# Editing a nanobody against ribosomal protein uL29

The target was large ribosomal subunit protein uL29 from a Candidatus Diapherotrites archaeon, and the sequence used may be just one domain of it. The binder was a nanobody (VHH), modelled against a mostly helical site that included the target's N-terminal region.

Target sequence: MKINEIKAMSEQTLQEQVAIFKADLAREKALVAGGTRPDNPGKIKSVRKTIARLLTVLNAKKREEKIKKNKK

Starting nanobody: QVQLVESGGGLVQAGDSLRLSCAASGRTDSISIMGWFRQAPGKERERVASISARTGSTDYADSVKGRFTISRDNAKRTLYLQMNTLKPEDTAVYYCAAFSYDGNFYWGQGTQVTVSS

Backbone model:
């Protein structure tokens, strides 16, 4: 399961991977906007889905850290 | 689309060193991050170390910091884990893993590392 494997990444690694995937998405979207067909027609959809999963896990980790802080 | 094959495991004594290798083949240009995981009997698989294919940034589990070093060949086809000052607690099956830009994880078959006292 992809979500369980993503949970194994540290918060620092998740933040970096989100940034890397967002940059890759922006590049792919710019190529399509310029009239270039992507080699992989499903890549934009797949990258968006992966970003969403990374953010879901990252945000859950941040919420857990906030709860721990408030608990002392 | 990515195949990973580990090697270098074995039986060693506490204090010894081992170097694990992971040969990557297939669509290796699509890899965003690689790493090593390990699983001891009766325990959950845990992250050991990772390295970003884009930036070279590394991340280590606290239990291995200062003892293990992750690195990659410049050709980006081989991942290494140098394990120094091995302890019985390091005994596990070690897995090479890769995360692709397509959102898929790829895993090797694992290599057994056994550290006796």
């Amino acid at each position: 399961m992809k979500i369980n494997e993503i949970k194994a990444m540290s918060e620092q690694t998740l933040q970096e991977q989100v940034a890397i995937f967002k940059a890759d998405l922006a590049r792919e979207k710019a190529l399509v906007a310029g009239g270039t067909r992507p080699d992989n027609p499903g890549k934009i959809k797949s990258v968006r889905k992966t970003i969403a999963r990374l953010l879901t896990v990252l945000n859950a980790k941040k919420r857990e850290e906030k709860i721990k802080k408030n608990k002392k | 689309q990515v195949q990973l094959v580990e090697s270098g495991g074995g039986l060693v004594q506490a204090g010894d060193s081992l170097r694990l290798s992971c040969a990557a083949s297939g669509r290796t240009d699509s890899i965003s991050i690689m790493g090593w995981f390990r699983q001891a009997p009766g325990k959950e698989r845990e992250r050991v170390a990772s390295i970003s294919a884009r930036t070279g940034s590394t991340d280590y589990a606290d239990s291995v910091k200062g003892r293990f070093t992750i690195s990659r060949d410049n050709a980006k086809r081989t991942l290494y884990l140098q394990m120094n000052t091995l302890k019985p607690e390091d005994t596990a099956v070690y897995y090479c893993a890769a995360f692709s830009y397509d959102g898929n994880f790829y895993w090797g078959q694992g290599t057994q590392v056994t550290v006796s006292s």

Residues are numbered sequentially along each chain, not by an antibody scheme. All structures and effects on binding came from computational prediction, and none was measured.

The site mixed nonpolar target residues (I6, A8, M9, I20, F21, L54) with polar ones (E5, S10, T13, E16, Q17, D24, T50). The nanobody's CDR3 covered most of the nonpolar surface, while CDR1, CDR2 and the framework supplied hydrogen bonds and further packing. Each round tested an edit against the reference, the best design so far, which was initially the starting nanobody.

## Round 1: F105L

The CDR3 edit F105L was strongly disfavored by the calculation. Phenylalanine had rested against the target's E5, I6 and M9, whereas the leucine variant could not be placed reliably. Leucine is also hydrophobic, so the ring's size or flat shape probably mattered.

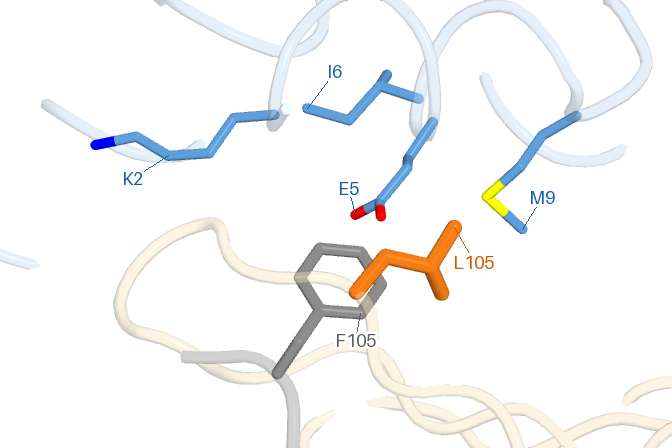
F105L beside target K2, E5, I6 and M9, with the old side chain gray, the new one orange and target residues blue. Dashes in these pictures mark polar contacts in a single prediction; only those that persist from model to model count as bonds in the text.

## Round 2: S52E

The calculation strongly disfavored S52E, in CDR2. Serine had only grazed the target's E16, Q17 and I20, and glutamate left the binding arrangement uncertain. A longer, negatively charged side chain may have been repelled by E16.

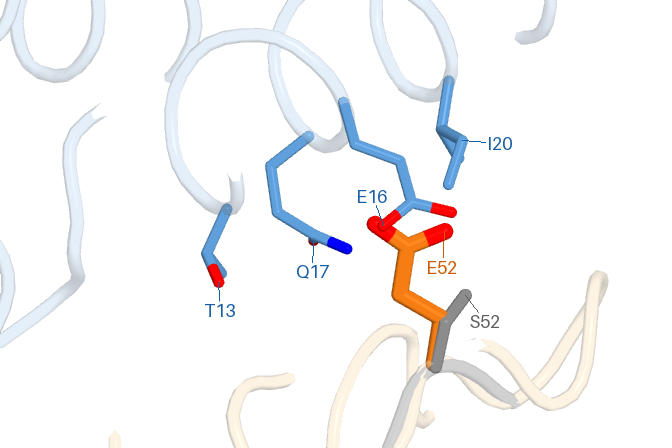
The S52E variant superimposed on the earlier design's pose, near target T13, E16, Q17 and I20.

## Round 3: G103S

G103S, in CDR3, was heavily disfavored. Glycine had made only faint contact with the target's K2 and T50, and serine yielded no dependable model of the complex. Such sparse contacts do not explain so large an effect.

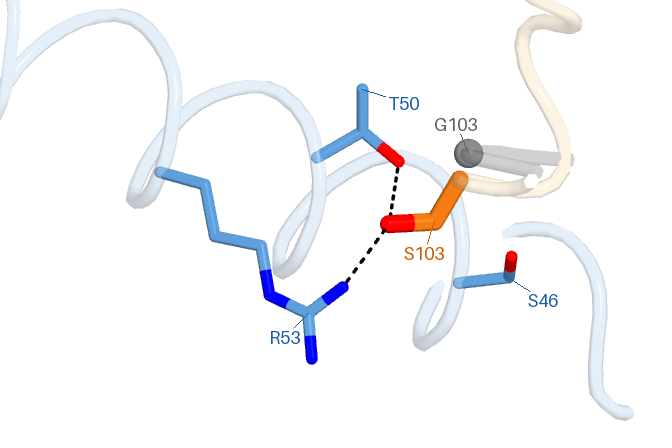
G103S with target S46, T50 and R53.

## Round 4: Y101M

The CDR3 edit Y101M was favored by the calculation and became the reference. Methionine lay against the same target residues as tyrosine had: I20, F21 and D24. Binder S52 gained a hydrogen bond to target E16, while binder S32 and F99 lost their packing against target F21 and T50, respectively. A slimmer, flexible side chain may have fitted this patch more easily.

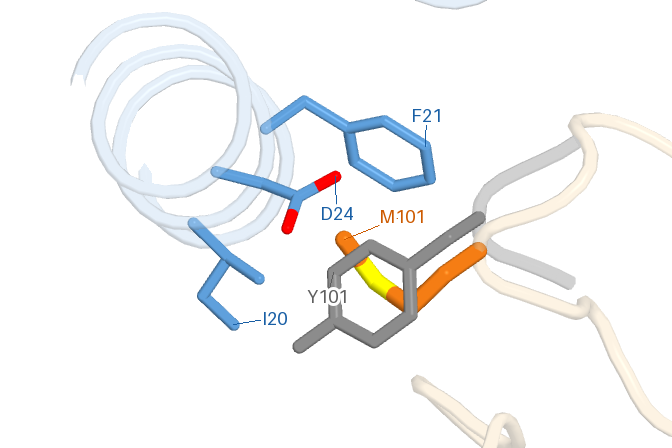
Y101M with target I20, F21 and D24.

## Round 5: S100N

The calculation was essentially indifferent to S100N, in CDR3, so serine stayed. Both side chains merely brushed the target's F21, suggesting a peripheral position. Binder S52 lost its hydrogen bond to target E16 without evident cost.

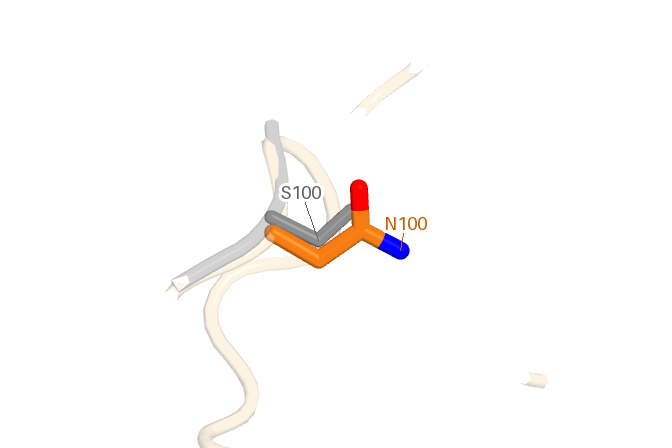
S100N, with no target residue close enough to be drawn.

## Round 6: S52N

In CDR2, S52N was favored, and it joined Y101M in the reference. Asparagine kept serine's hydrogen bond to target E16, and binder S57 replaced T55 as another partner for that residue. The backbone of binder S32 gained a hydrogen bond to target Q17, and binder F99 regained target T50. A short, neutral amide can donate to a carboxylate without repelling it, and may have helped seat the neighboring loops.

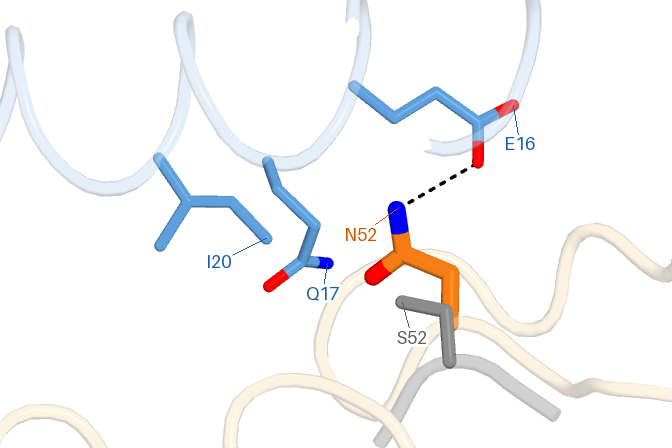
S52N with target E16, Q17 and I20.

## Round 7: I33N

I33N, a CDR1 edit, was strongly disfavored by the calculation. Isoleucine had nestled against the target's T13 and Q17, but with asparagine no trustworthy placement emerged. The position may have been too enclosed for an amide to find hydrogen-bond partners.

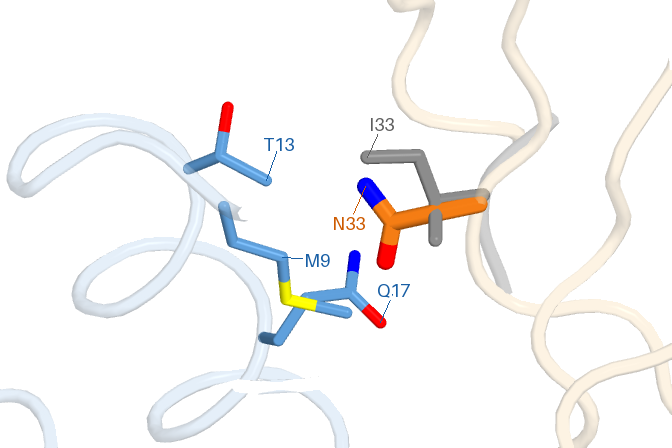
The I33N variant superimposed on the earlier design's pose, near target M9, T13 and Q17.

## Round 8: S100A

S100A, in CDR3, made no appreciable difference to the calculation and was not retained. Alanine skimmed target F21 just as serine had, so the hydroxyl appeared dispensable.

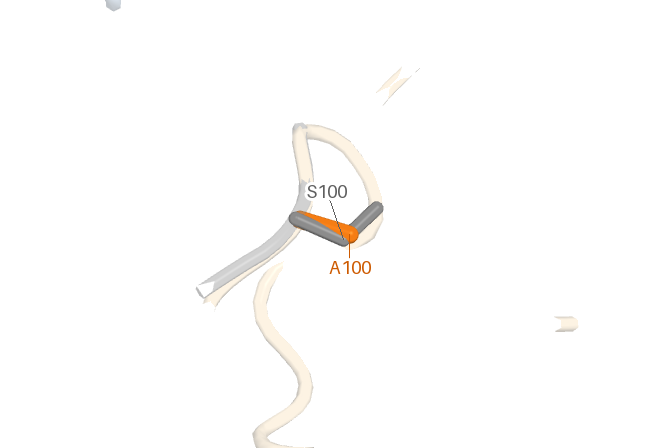
S100A, with no target residue near enough to show.

## Round 9: N52V

The calculation disfavored the CDR2 edit N52V. Valine's side chain cannot hydrogen-bond, and asparagine's bond to target E16 gave way to glancing contact with E16, Q17 and I20. Also lost were the backbone bond from binder S32 to target Q17 and the packing of binder R54 and F99 against target I20 and T50. The position seemed to need a donor.

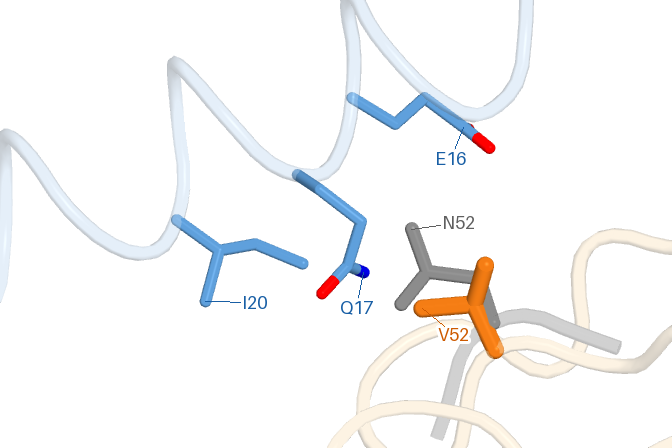
N52V with target E16, Q17 and I20.

## Round 10: F105I

F105I, in CDR3, was disfavored. Isoleucine contacted the target's M1 and E5, giving up phenylalanine's hold on I6 and M9. Binder I33 and R47 gained packing, but hydrogen bonds from binder S32, R47 and N52 disappeared. As with leucine, an aliphatic side chain seemed a poor substitute for the ring.

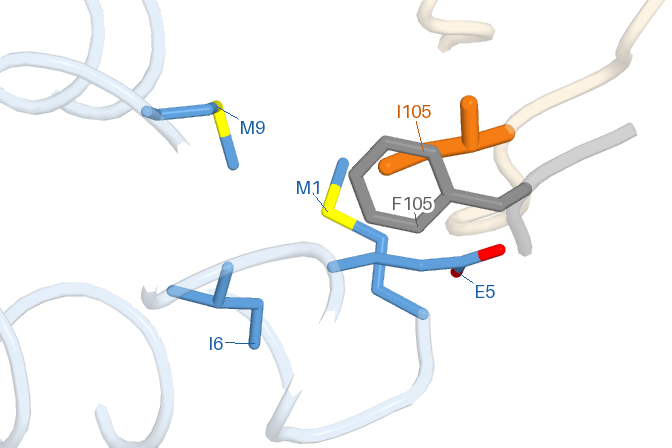
F105I with target M1, E5, I6 and M9.

## Round 11: N52Q

The CDR2 edit N52Q was disfavored by the calculation. Glutamine kept the hydrogen bond to target E16, leaned against that residue and added a bond to Q17. However, binder S32 lost its backbone bond to target Q17, R54 its packing against target I20, and S57 its bond to target E16. The extra methylene probably displaced these neighbors, so more contacts at the edited residue did not mean a better interface.

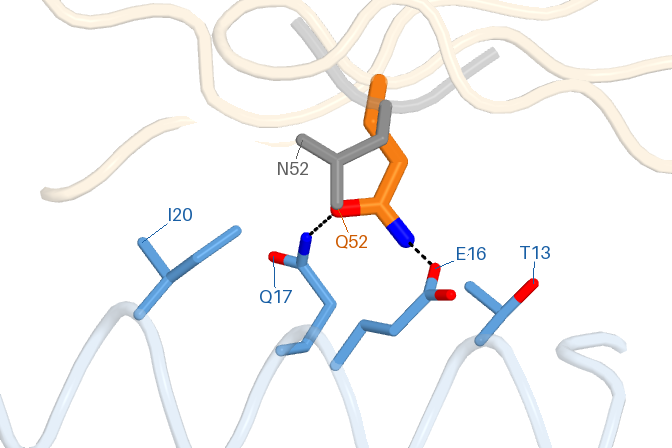
N52Q with target T13, E16, Q17 and I20.

## Round 12: M101W

The calculation disfavored M101W, in CDR3. Tryptophan kept target F21 but left I20 and D24 for N40, K43, S46 and V47, and its backbone hydrogen-bonded to T50. Gains elsewhere included a salt bridge from binder R54 to target D24, but binder N52 lost its bond to target E16. The bulky ring may not have fitted where methionine sat.

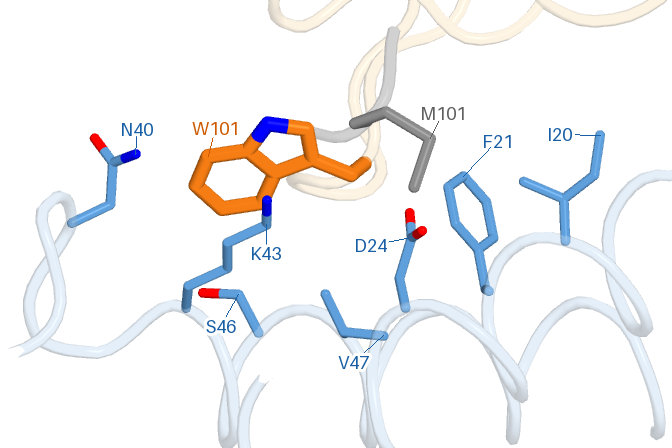
M101W with target I20, F21, D24, N40, K43, S46 and V47.

## Round 13: I33A

I33A, in CDR1, was favored by the calculation and entered the reference alongside Y101M and S52N. Where isoleucine had pressed against target T13 and Q17, alanine scarcely reached Q17. Binder S50 now hydrogen-bonded to target T13 and binder F99 packed against Q17, though binder R47 and D59 lost bonds to the target's A8 backbone and T13, respectively. Alanine probably made room for its neighbors without introducing asparagine's polar group.

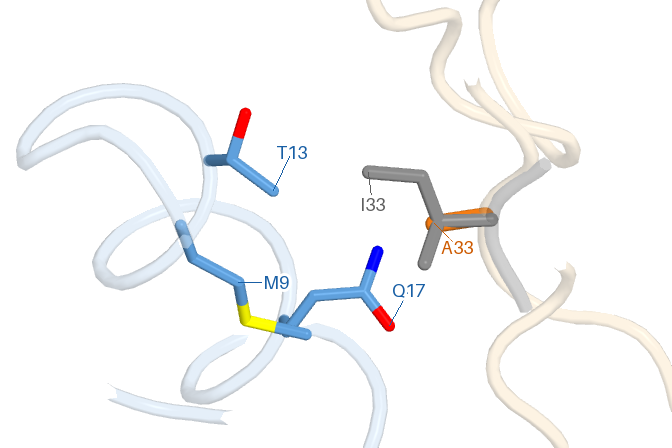
I33A with target M9, T13 and Q17.

## Round 14: F99W

In CDR3, F99W was heavily disfavored. Phenylalanine had spanned the target's M9, Q17, F21, T50 and L54. Tryptophan gave up F21 and T50 and reached M1 and I6, while binder F105 lost contact with I6. The larger ring apparently intruded on its neighbor's space.

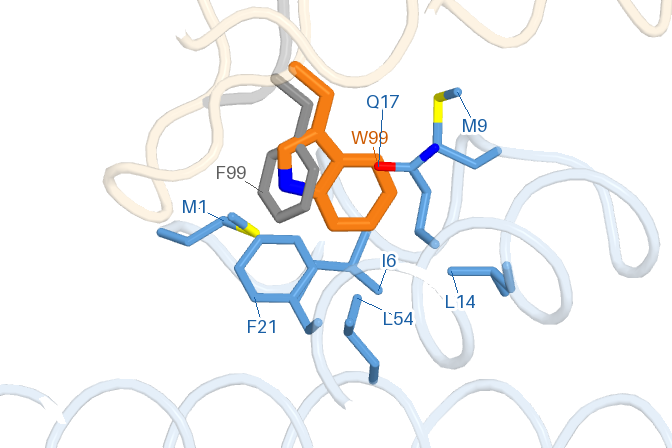
F99W with target M1, I6, M9, L14, Q17, F21 and L54.

## Round 15: G103A

The CDR3 edit G103A was neither favored nor disfavored, and glycine remained. Glycine had lightly touched target M1, F21 and T50. Alanine settled against T50, which binder F99 lost, while binder F99 and F105 both gained target M1. Since a methyl group was tolerated, serine's earlier result may have reflected its hydroxyl, although the reference had changed in between.

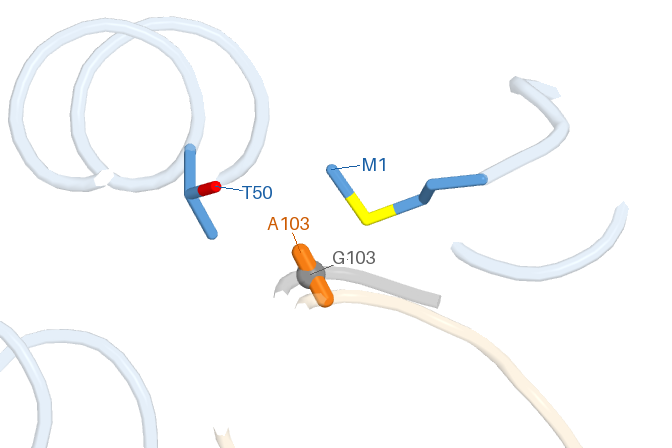
G103A with target M1 and T50.

## Round 16: G103W

The calculation strongly disfavored G103W, in CDR3. Tryptophan turned glycine's light contact with target F21 and T50 into packing. Binder F99 traded target T50 for M1, as it had with alanine, but this time binder F105 also lost target I6. The bulk probably disturbed the loop's fit.

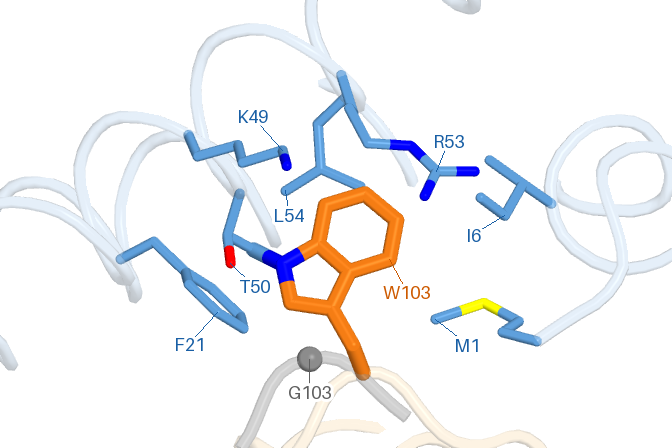
G103W with target M1, I6, F21, K49, T50, R53 and L54.

## Round 17: S57N

S57N, in CDR2, left the calculation's assessment about unchanged and was not adopted. Serine had hydrogen-bonded to target Q12 and E16, whereas asparagine bonded only to E16. The link to Q12 therefore seemed expendable.

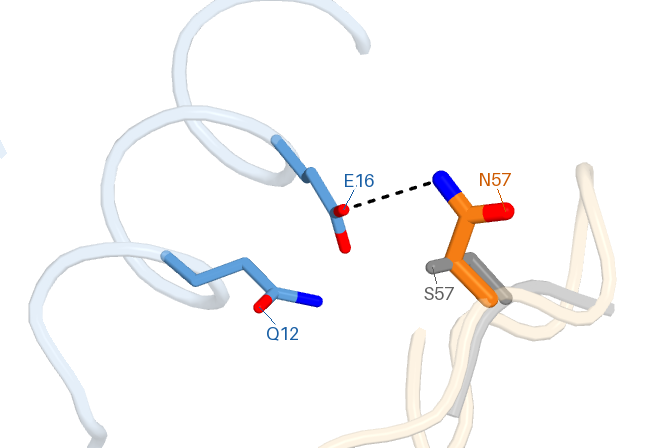
S57N with target Q12 and E16.

## The final design

The best design overall came from round 13 and carried I33A, S52N and Y101M. The calculation strongly favored it over the starting nanobody and predicted its interface with confidence.

Final nanobody: QVQLVESGGGLVQAGDSLRLSCAASGRTDSISAMGWFRQAPGKERERVASINARTGSTDYADSVKGRFTISRDNAKRTLYLQMNTLKPEDTAVYYCAAFSMDGNFYWGQGTQVTVSS

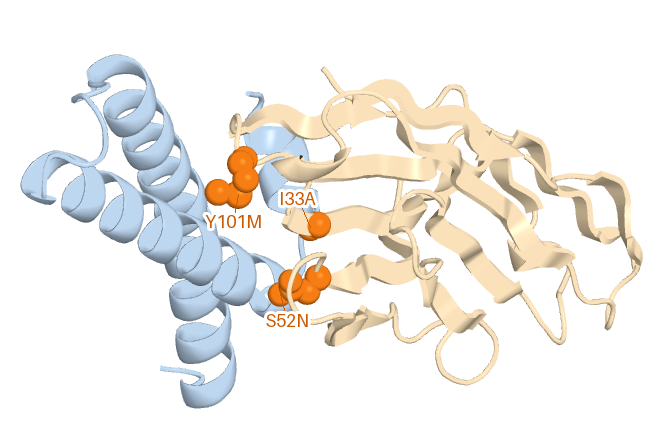
The whole final complex, with the target pale blue, the binder pale orange and side chains that differ from the start as orange spheres.

## What this target wants from a binder

On the target's hydrophobic surface, the predictions favored phenylalanine at binder position 99, against M9, F21 and L54, and at 105, against I6 and M9. At binder position 101 they preferred flexible methionine to large aromatics over target I20 and F21.

Along the target's polar stretch, they favored a short, neutral hydrogen-bond donor at binder position 52, facing E16, with asparagine the best tried. A small nonpolar residue at binder position 33 suited the space near target T13 and Q17. Binder S32, S50, D59 and W107 added modelled hydrogen bonds to target Q17, T13, S10 and E5, respectively, but were never edited. Binder positions 57 and 100 tolerated the modest changes tried, and 103 accepted glycine or alanine.

The predictions argued against glutamate, valine or glutamine at binder position 52, asparagine at 33, serine at 103, leucine or isoleucine at 105, and tryptophan at 99, 101 or 103. Overall, they favored side chains that left their neighbors well seated over larger ones that made new contacts of their own.